# Tuning a nanobody against a DUF4258 domain-containing protein

The target, a DUF4258 domain-containing protein: MQNRLKLRRHAHERRFKRDIRRDEIREVLENGEVIEERPEATPFPKYTMLGWTRYGSRPLHVVAADDEEKDVTYVLTVYEPDPDLWTDDFREKRD

The starting nanobody: QVQLQESGGGLVQAGGSLRLSCAASAASLRYYDVGWYRQAPGKERAAAAAADRRGNTEAADSVKGRFTISRDNAKNTVYLQMNSLKPEDTAVYYCAAKFSGILSRIYWGQGTQVTVSS

The two are predicted to dock like this:
């Protein structure tokens, strides 16, 4: 059975306004790299994945949480990281 | 994407020791569970040793007490110390990394050959 990907309201609004496709979000979650984790978050541990779309020209951060019992990944938000707030590789926030 | 590169393999006499290294690039290993797998000719790839991101380690029964996995997050590198090597340890050894996310893929290195002669 294939994992279900569910976008919470904020992520749904962001992806529509920012022209971010659902398959791009899944690609980031599958093939991206984790850059932040909040294992203590409730009800589910949260993490942020960094990936690149549009042939490598567009960085995305996808904030997600997994319900392992239901085999569902919730997308809490998605955004293109602001280069003024993030290092050039978008892995860390600037000091 | 996480990229993994093994090194340190080679030919060693039975009873000898060898240390394998796995250098990671494009991502920090601190968020990943890591492991060493091996595949002898004609056999399935099997886990040899694993370390979760919290520092807990495990080893397959066939290598317990002889193989020790470790990691150095500052160098973004995973190690496998192999002692008291036996001919049956001859295999290609692969480094692997997996984040616990449901959709996250397992990343594999290209492998390094270990040959243990009598």
């Amino acid at each position: 059975m294939q994992n279900r990907l569910k976008l919470r309201r904020h992520a749904h609004e962001r992806r529509f306004k920012r022209d971010i496709r659902r398959d791009e979000i899944r690609e980031v979650l599958e093939n991206g790299e984790v850059i932040e984790e909040r294992p203590e978050a409730t009800p589910f541990p949260k993490y942020t994945m960094l990936g690149w779309t549009r042939y490598g020209s567009r960085p995305l951060h996808v904030v997600a949480a997994d319900d392992e019992e239901k085999d569902v990944t919730y997308v809490l938000t998605v955004y293109e990281p602001d280069p003024d707030l993030w290092t050039d590789d978008f892995r860390e926030k600037r000091d | 994407q996480v990229q993994l590169q093994e090194s340190g393999g080679g030919l060693v006499q039975a009873g000898g020791s060898l240390r394998l290294s796995c250098a990671a690039s494009a991502a920090s290993l601190r968020y990943y569970d890591v492991g060493w797998y091996r595949q002898a000719p004609g056999k399935e790839r099997a886990a040899a040793a694993a370390a979760d991101r919290r520092g807990n380690t495990e080893a397959a029964d066939s290598v317990k007490g002889r193989f020790t996995i470790s990691r150095d997050n500052a160098k973004n590198t995973v190690y496998l110390q192999m002692n008291s090597l036996k001919p049956e340890d001859t295999a290609v050894y692969y480094c692997a990394a997996k984040f616990s996310g449901i959709l996250s893929r397992i990343y594999w290195g290209q492998g390094t050959q270990v040959t243990v002669s009598s």

The site spans the target's helical residues L29 to N31, a strand from E33 to E37, nearby Y47 and M49, and an acidic patch of D66, E68 and D71. The nanobody's CDR1 loop lies against the strand, CDR2 reaches target E37, and CDR3 stretches across the site. Numbering is sequential along each chain, with no antibody scheme.

All structures and outcomes here are computational predictions, not laboratory measurements. Every mutation is in the binder, and each mutant is compared with its parent, the best design so far.

## 1. What do S to T at position 28 and F to Y at position 99 do?

Predicted binding is stronger, and this mutant becomes the parent. In CDR3, F99 rests against target V34, E37, Y47 and M49. Tyrosine gives up M49 but adds a hydrogen bond to E37, while binder A26 and A27 lose their contacts. Position 28 in CDR1 makes no lasting contact either way, so the new hydroxyl is the likelier contributor, though it is not tested alone.

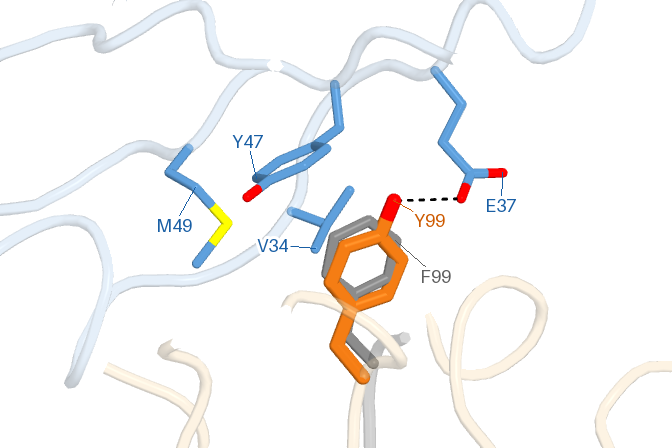
F to Y at position 99, with the old side chain gray, the new one orange, and target V34, E37, Y47 and M49 blue. In every panel, a dashed line is a polar contact in that particular model; the text counts only contacts that most of the models share.

## 2. What about I to Y at position 102 and Y to F at position 107?

Computed binding is about the same, so the parent stays. Within CDR3, Y102 keeps isoleucine's contacts with target N3 and the acidic patch, and adds a hydrogen bond to D71. F107 still touches target N31 but lacks the hydroxyl that bonded to the N31 and G32 backbone. The effects may cancel, or both may be small.

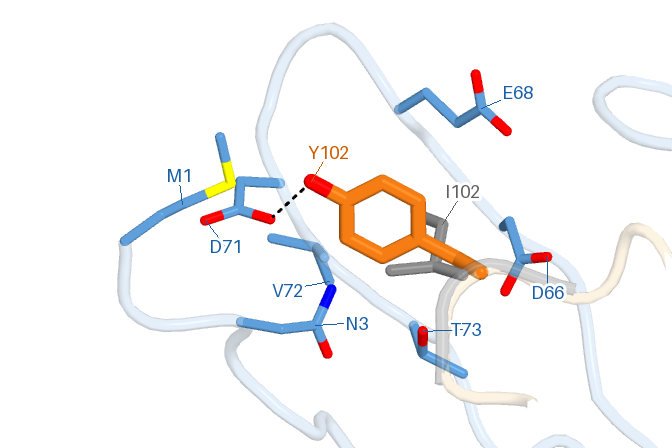
I to Y at position 102, beside target N3, D66, E68 and D71.

## 3. How do R to Y at position 53 and S to W at position 104 fare?

The mutant is far inferior by the score and cannot be placed reliably on the target. In the parent, CDR2's R53 forms a salt bridge with target E37, while CDR3's S104 only grazes target L29 and E30. Losing the charge, adding a bulky ring, or both could be responsible.

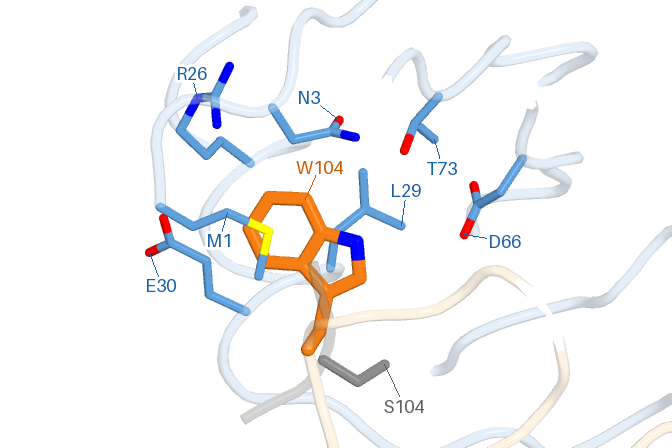
S to W at position 104, with target R26, L29 and E30.

## 4. What follows from Y to N at position 31 and I to P at position 102?

Predicted binding is much weaker, with no dependable model of the complex. CDR1's Y31 had lain along target V34 to E37, bonding to the I35 backbone, and asparagine offers far less surface. Proline has no amide hydrogen and restricts the loop, which could disrupt position 102's backbone hydrogen bond to target D66.

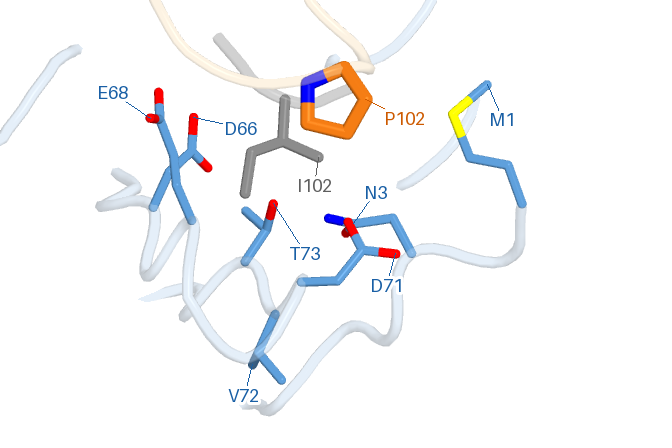
I to P at position 102, near target N3, D66, E68 and D71.

## 5. What happens with G to S at position 101 and Y to F at position 107?

Computed binding goes up, and both mutations pass into the new parent. CDR3's G101 hardly reaches target Y47, whereas serine sits against it. F107 again keeps its contact with target N31 without the hydrogen bonds, and binder L103 loses target R26. Serine may fill a small gap or steady the loop, but neither mutation is tested alone.

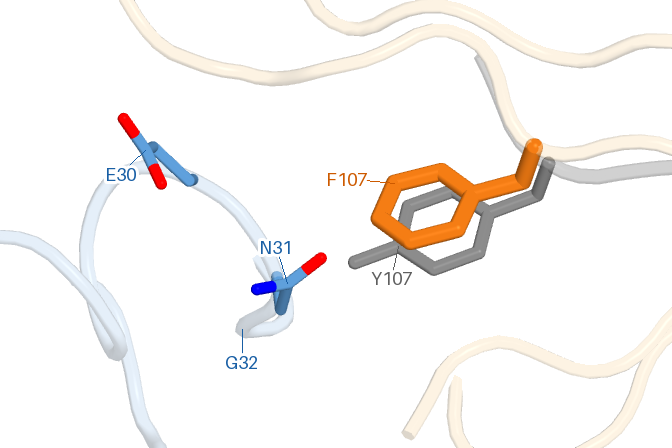
Y to F at position 107, beside target E30, N31 and G32.

## 6. What comes of S to G at position 101 and R to L at position 105?

Computed binding drops sharply, and no trustworthy pose emerges. Glycine removes the side chain touching target Y47. In CDR3, R105 had bonded backbone to backbone with target E30 and also hydrogen-bonded to N31. Earlier parents dock with G101, so suspicion falls more on exchanging the long, polar arginine for leucine.

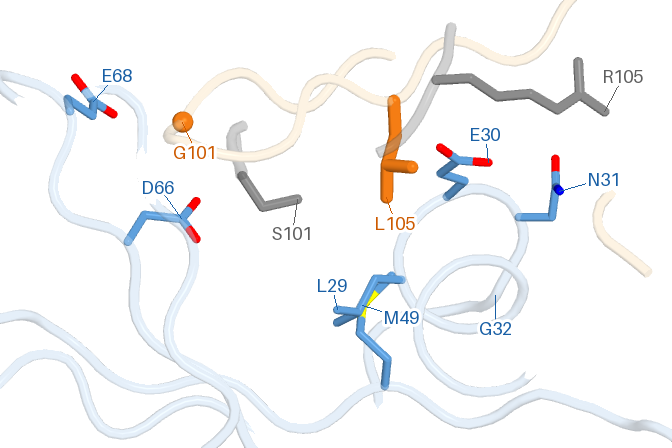
R to L at position 105 and S to G at position 101, overlaid on the parent's pose near target E30, N31 and D66.

## 7. How about Y to R at position 99 and L to V at position 103?

By the score, this mutant is far inferior, and its placement is uncertain. Arginine could in principle pair with target E37, but it lacks the aromatic ring that lies against V34 and Y47. Valine may be too short to replace CDR3's L103 among target N3, L29 and T73.

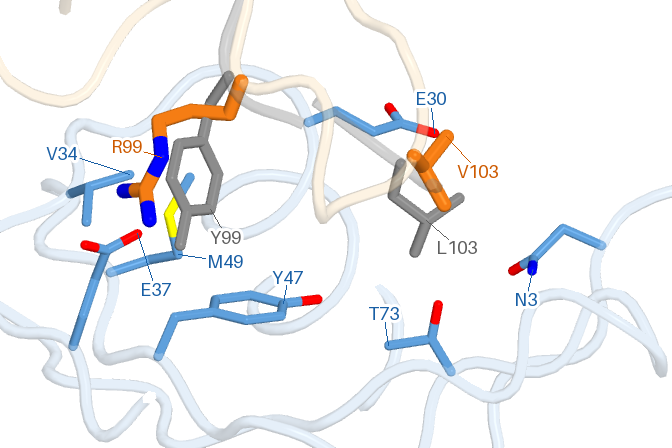
Y to R at position 99 and L to V at position 103, overlaid on the parent's pose with target N3, V34, E37, Y47 and T73.

## 8. What do Y to S at position 32 and I to V at position 102 change?

Predicted binding is weaker. Serine loses the hydrogen bond from CDR1's Y32 to the target V34 backbone, and the smaller V102 keeps target D66 and E68 but lets go of N3 and D71. Binder Y31 and Y99 also lose their hydrogen bonds. New contacts from binder positions 26 to 28 apparently do not compensate.

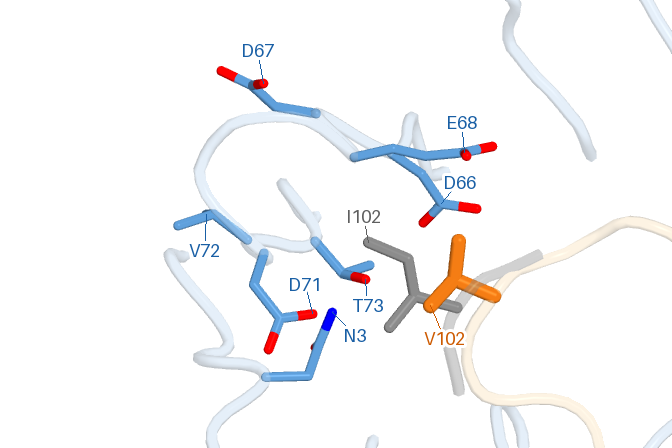
I to V at position 102, with target N3, D66, E68 and D71.

## 9. Where do Y to K at position 32 and Y to N at position 99 lead?

Computed binding goes down. K32 merely brushes target E33, and the bond to the V34 backbone disappears, as does binder Y31's bond to target I35. N99 retains target V34 and bonds to the G32 backbone, but leaves E37 and Y47. These polar replacements seem to lack tyrosine's combination of reach and flat surface.

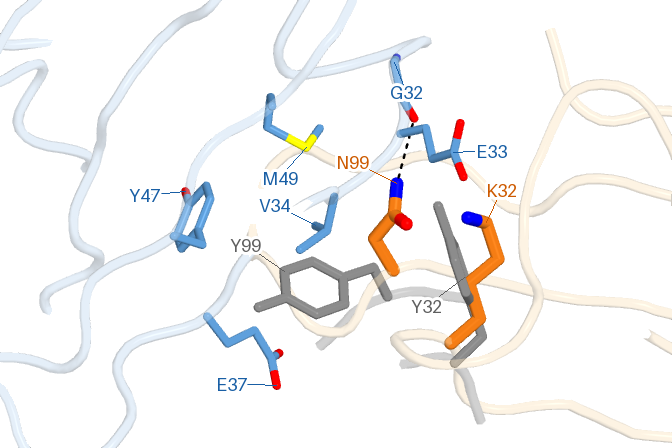
Y to N at position 99 and Y to K at position 32, near target E33, V34, E37 and Y47.

## 10. What about S to W at position 101 and R to Y at position 105?

Predicted binding is far weaker, and the complex cannot be modelled with confidence. Tryptophan may crowd the spot where serine meets target Y47, while tyrosine may disturb the bonds R105 makes to target E30 and N31. As in mutant 6, both positions change together, so their effects cannot be separated.

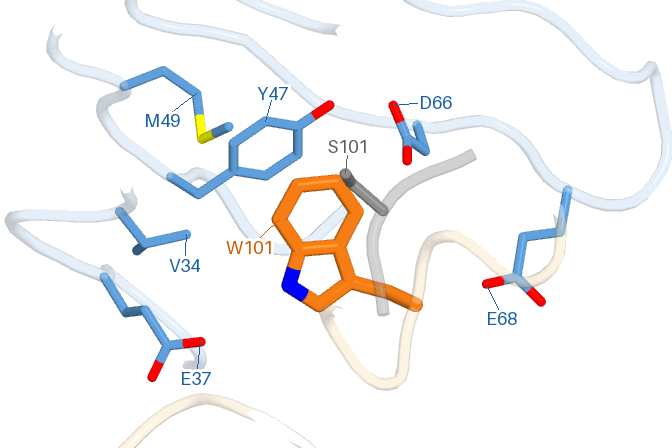
S to W at position 101, overlaid on the parent's pose beside target Y47, M49 and D66.

## 11. How do Y to D at position 32 and I to V at position 102 fare?

The pair is inferior by the score. D32 makes no lasting contact, and the bonds from binder positions 31 and 32 to the target strand vanish. A negative charge may also be unwelcome near target E33. V102 holds target N3 this time but again loses D71.

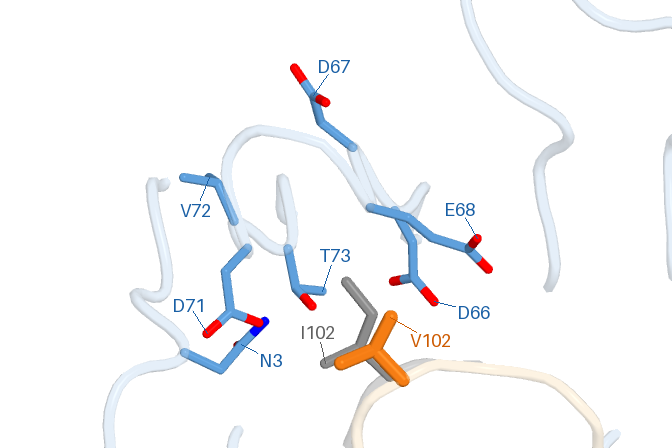
I to V at position 102, alongside target N3, D66, E68 and D71.

## 12. What happens with R to Y at position 53 and I to Y at position 102?

Computed binding falls. Y53 gives up the salt bridge to target E37 and finds no stable replacement. Y102 preserves isoleucine's contacts and adds a hydrogen bond to the target E68 backbone. Since Y102 is tolerated in mutant 2, the lost salt bridge is the more plausible cause.

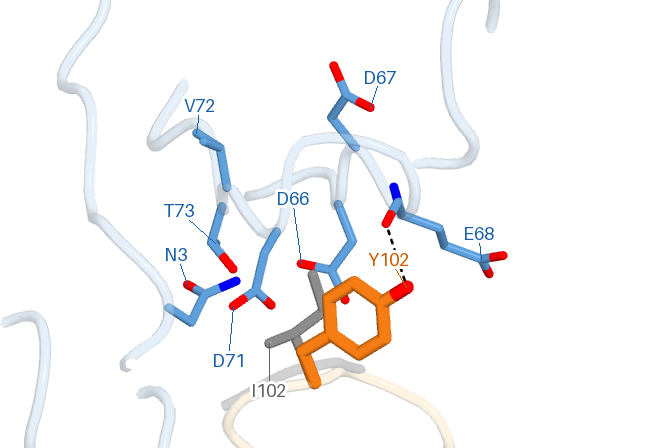
I to Y at position 102, with target N3, D66, E68 and D71.

## 13. What follows from Y to N at position 99 and S to R at position 101?

Predicted binding is much weaker. N99 keeps only target V34, losing Y47 and the hydrogen bond to E37. R101 stays against target Y47 and forms its own salt bridge with E37. That attractive pairing does not rescue the mutant, perhaps because it cannot replace the ring's packing.

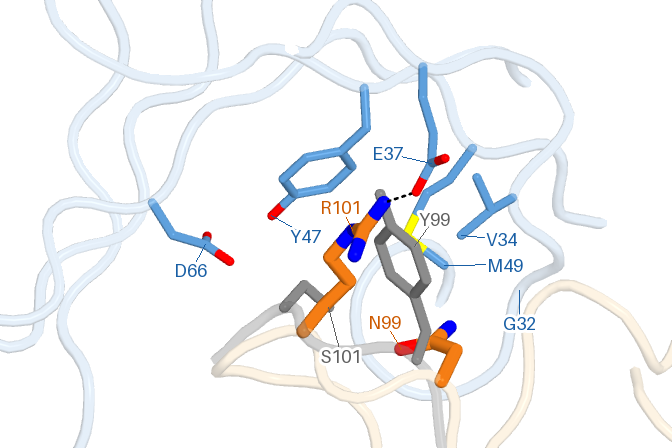
Y to N at position 99 and S to R at position 101, near target V34, E37 and Y47.

## 14. What do R to Y at position 53 and S to A at position 104 do?

The score rates this mutant inferior. Y53 only skims target E37, where arginine made a salt bridge. A104, like serine, scarcely meets target L29 and E30. With so little changing there, the result again suggests that the positive charge at position 53 matters.

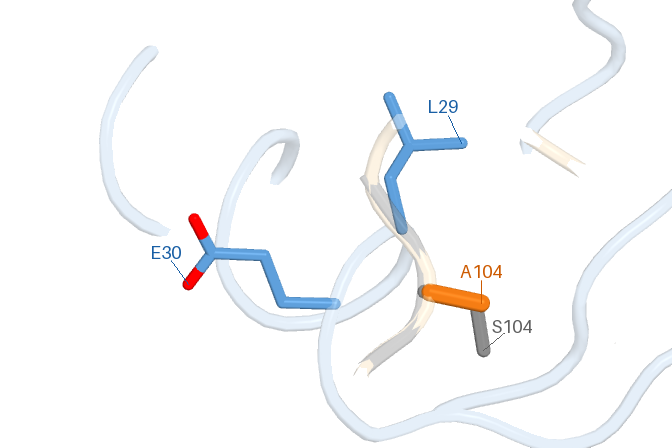
S to A at position 104, beside target L29 and E30.

## 15. How about A to V at position 26 and S to L at position 104?

Predicted binding is essentially unchanged, and the parent is kept. Both original residues are marginal to the interface. Now CDR1's V26 leans on target E33, while L104 contacts target E30, N31, G32 and M49 and makes a backbone bond with L29. However, binder Y31 loses its bond to target I35 and binder Y99 its packing against target E37, possibly offsetting the gains.

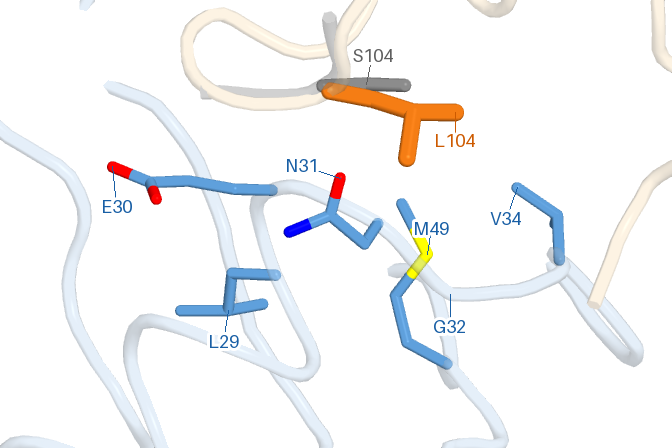
S to L at position 104, with target L29, E30, N31, G32 and M49.

## 16. What comes of Y to N at position 99 and S to I at position 100?

Computed binding goes down steeply. CDR3's S100 had only grazed target E68, but isoleucine takes over tyrosine's packing against V34, E37 and Y47. N99 touches target V34 and M49 and bonds to the G32 backbone. The hydrogen bonds from binder Y99 to target E37 and binder Y32 to target V34 are gone, suggesting that covering this surface is not enough.

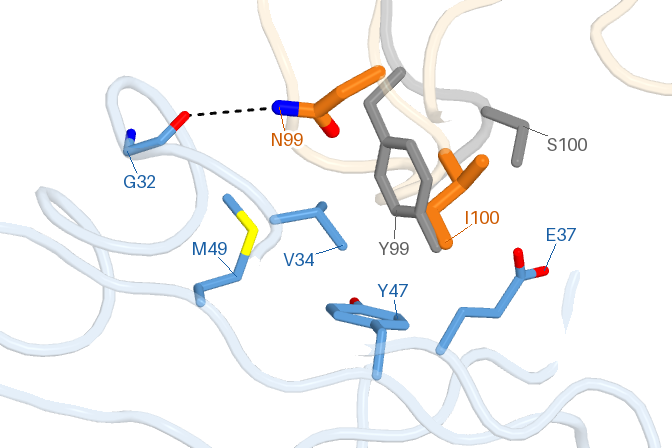
Y to N at position 99 and S to I at position 100, with target G32, V34, E37, Y47 and M49.

## 17. Where do Y to H at position 32 and S to T at position 104 lead?

The result is far inferior by the score. The shorter H32 loses tyrosine's bond to the target V34 backbone, and binder Y31's bond to target I35 goes too. T104 gains a contact with target M49. The contacts do not explain why this drop exceeds those of the earlier position 32 mutants.

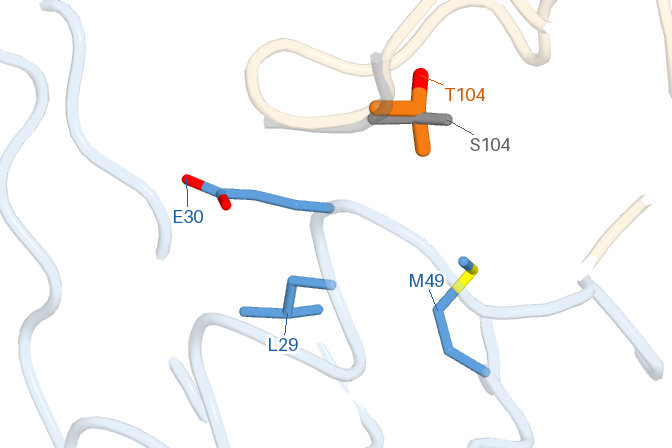
S to T at position 104, near target L29, E30 and M49.

## 18. What do A to K at position 27 and Y to H at position 31 change?

Computed binding holds roughly level, so neither is carried forward. H31 keeps target V34 and E37, exchanging a hydrogen bond to the I35 backbone for one to E37. In CDR1, A27 had little contact, whereas K27 bonds through its backbone to target E33 and rests against R91. The loop seems to find a comparable arrangement.

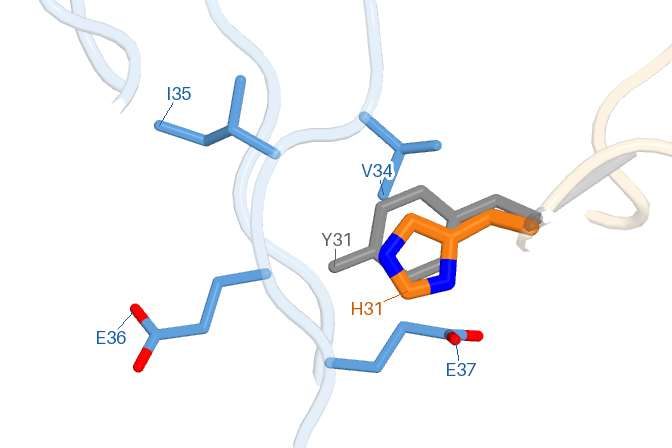
Y to H at position 31, along target V34, I35, E36 and E37.

## 19. What happens with S to L at position 101 and I to R at position 102?

Predicted binding is far weaker. L101 still touches target Y47. R102 forms a salt bridge with target D71 but loses N3, D66 and E68, including the backbone hydrogen bond to D66. Fit may matter more than charge at this acidic patch, although leucine's bulk could also contribute.

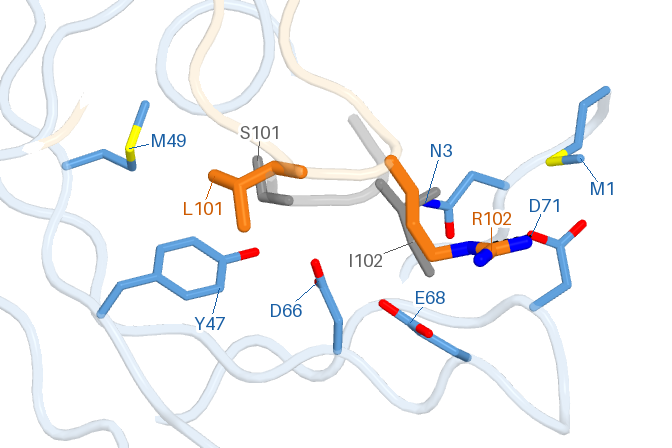
I to R at position 102 and S to L at position 101, with target N3, Y47, D66, E68 and D71.

## What does this target want from a binder?

The best design overall is mutant 5: QVQLQESGGGLVQAGGSLRLSCAASAATLRYYDVGWYRQAPGKERAAAAAADRRGNTEAADSVKGRFTISRDNAKNTVYLQMNSLKPEDTAVYYCAAKYSSILSRIFWGQGTQVTVSS

It carries T28, Y99, S101 and F107, and its predicted binding is much stronger than the starting nanobody's.

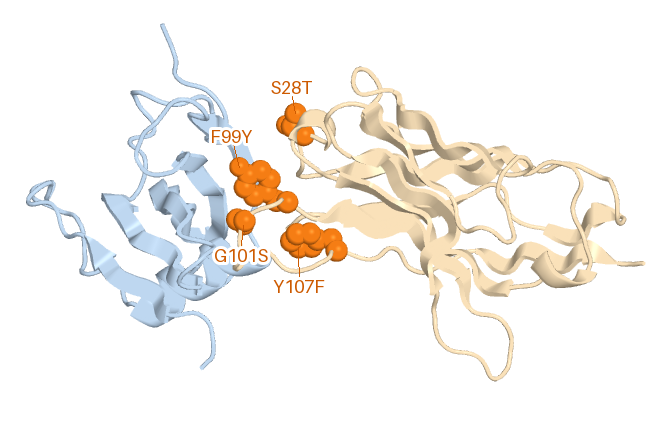
The whole final complex, with the target pale blue, the binder pale orange, and side chains that differ from the start as orange spheres.

Because the mutations come in pairs, individual preferences are inferences. Along the target strand, the predictions favor aromatic side chains that also make hydrogen bonds: binder Y31 to the target I35 backbone, Y32 to the V34 backbone, and Y99 to E37. They also favor a positive partner for target E37 in binder R53. Histidine is tolerated at position 31, at least alongside K27.

In the rest of CDR3, the predictions favor a small serine at 101 against target Y47, isoleucine or possibly tyrosine at 102 across N3 and the acidic patch, leucine at 103 against L29 and T73, and arginine at 105 beside E30 and N31. The ring at position 107 can do without its hydroxyl.

The models argue against replacing binder Y32, R53 or Y99, and against bulky residues at 101 or proline, valine and arginine at 102. An extra salt bridge or more packing brings no predicted gain in these mutants when it comes at the expense of those central contacts.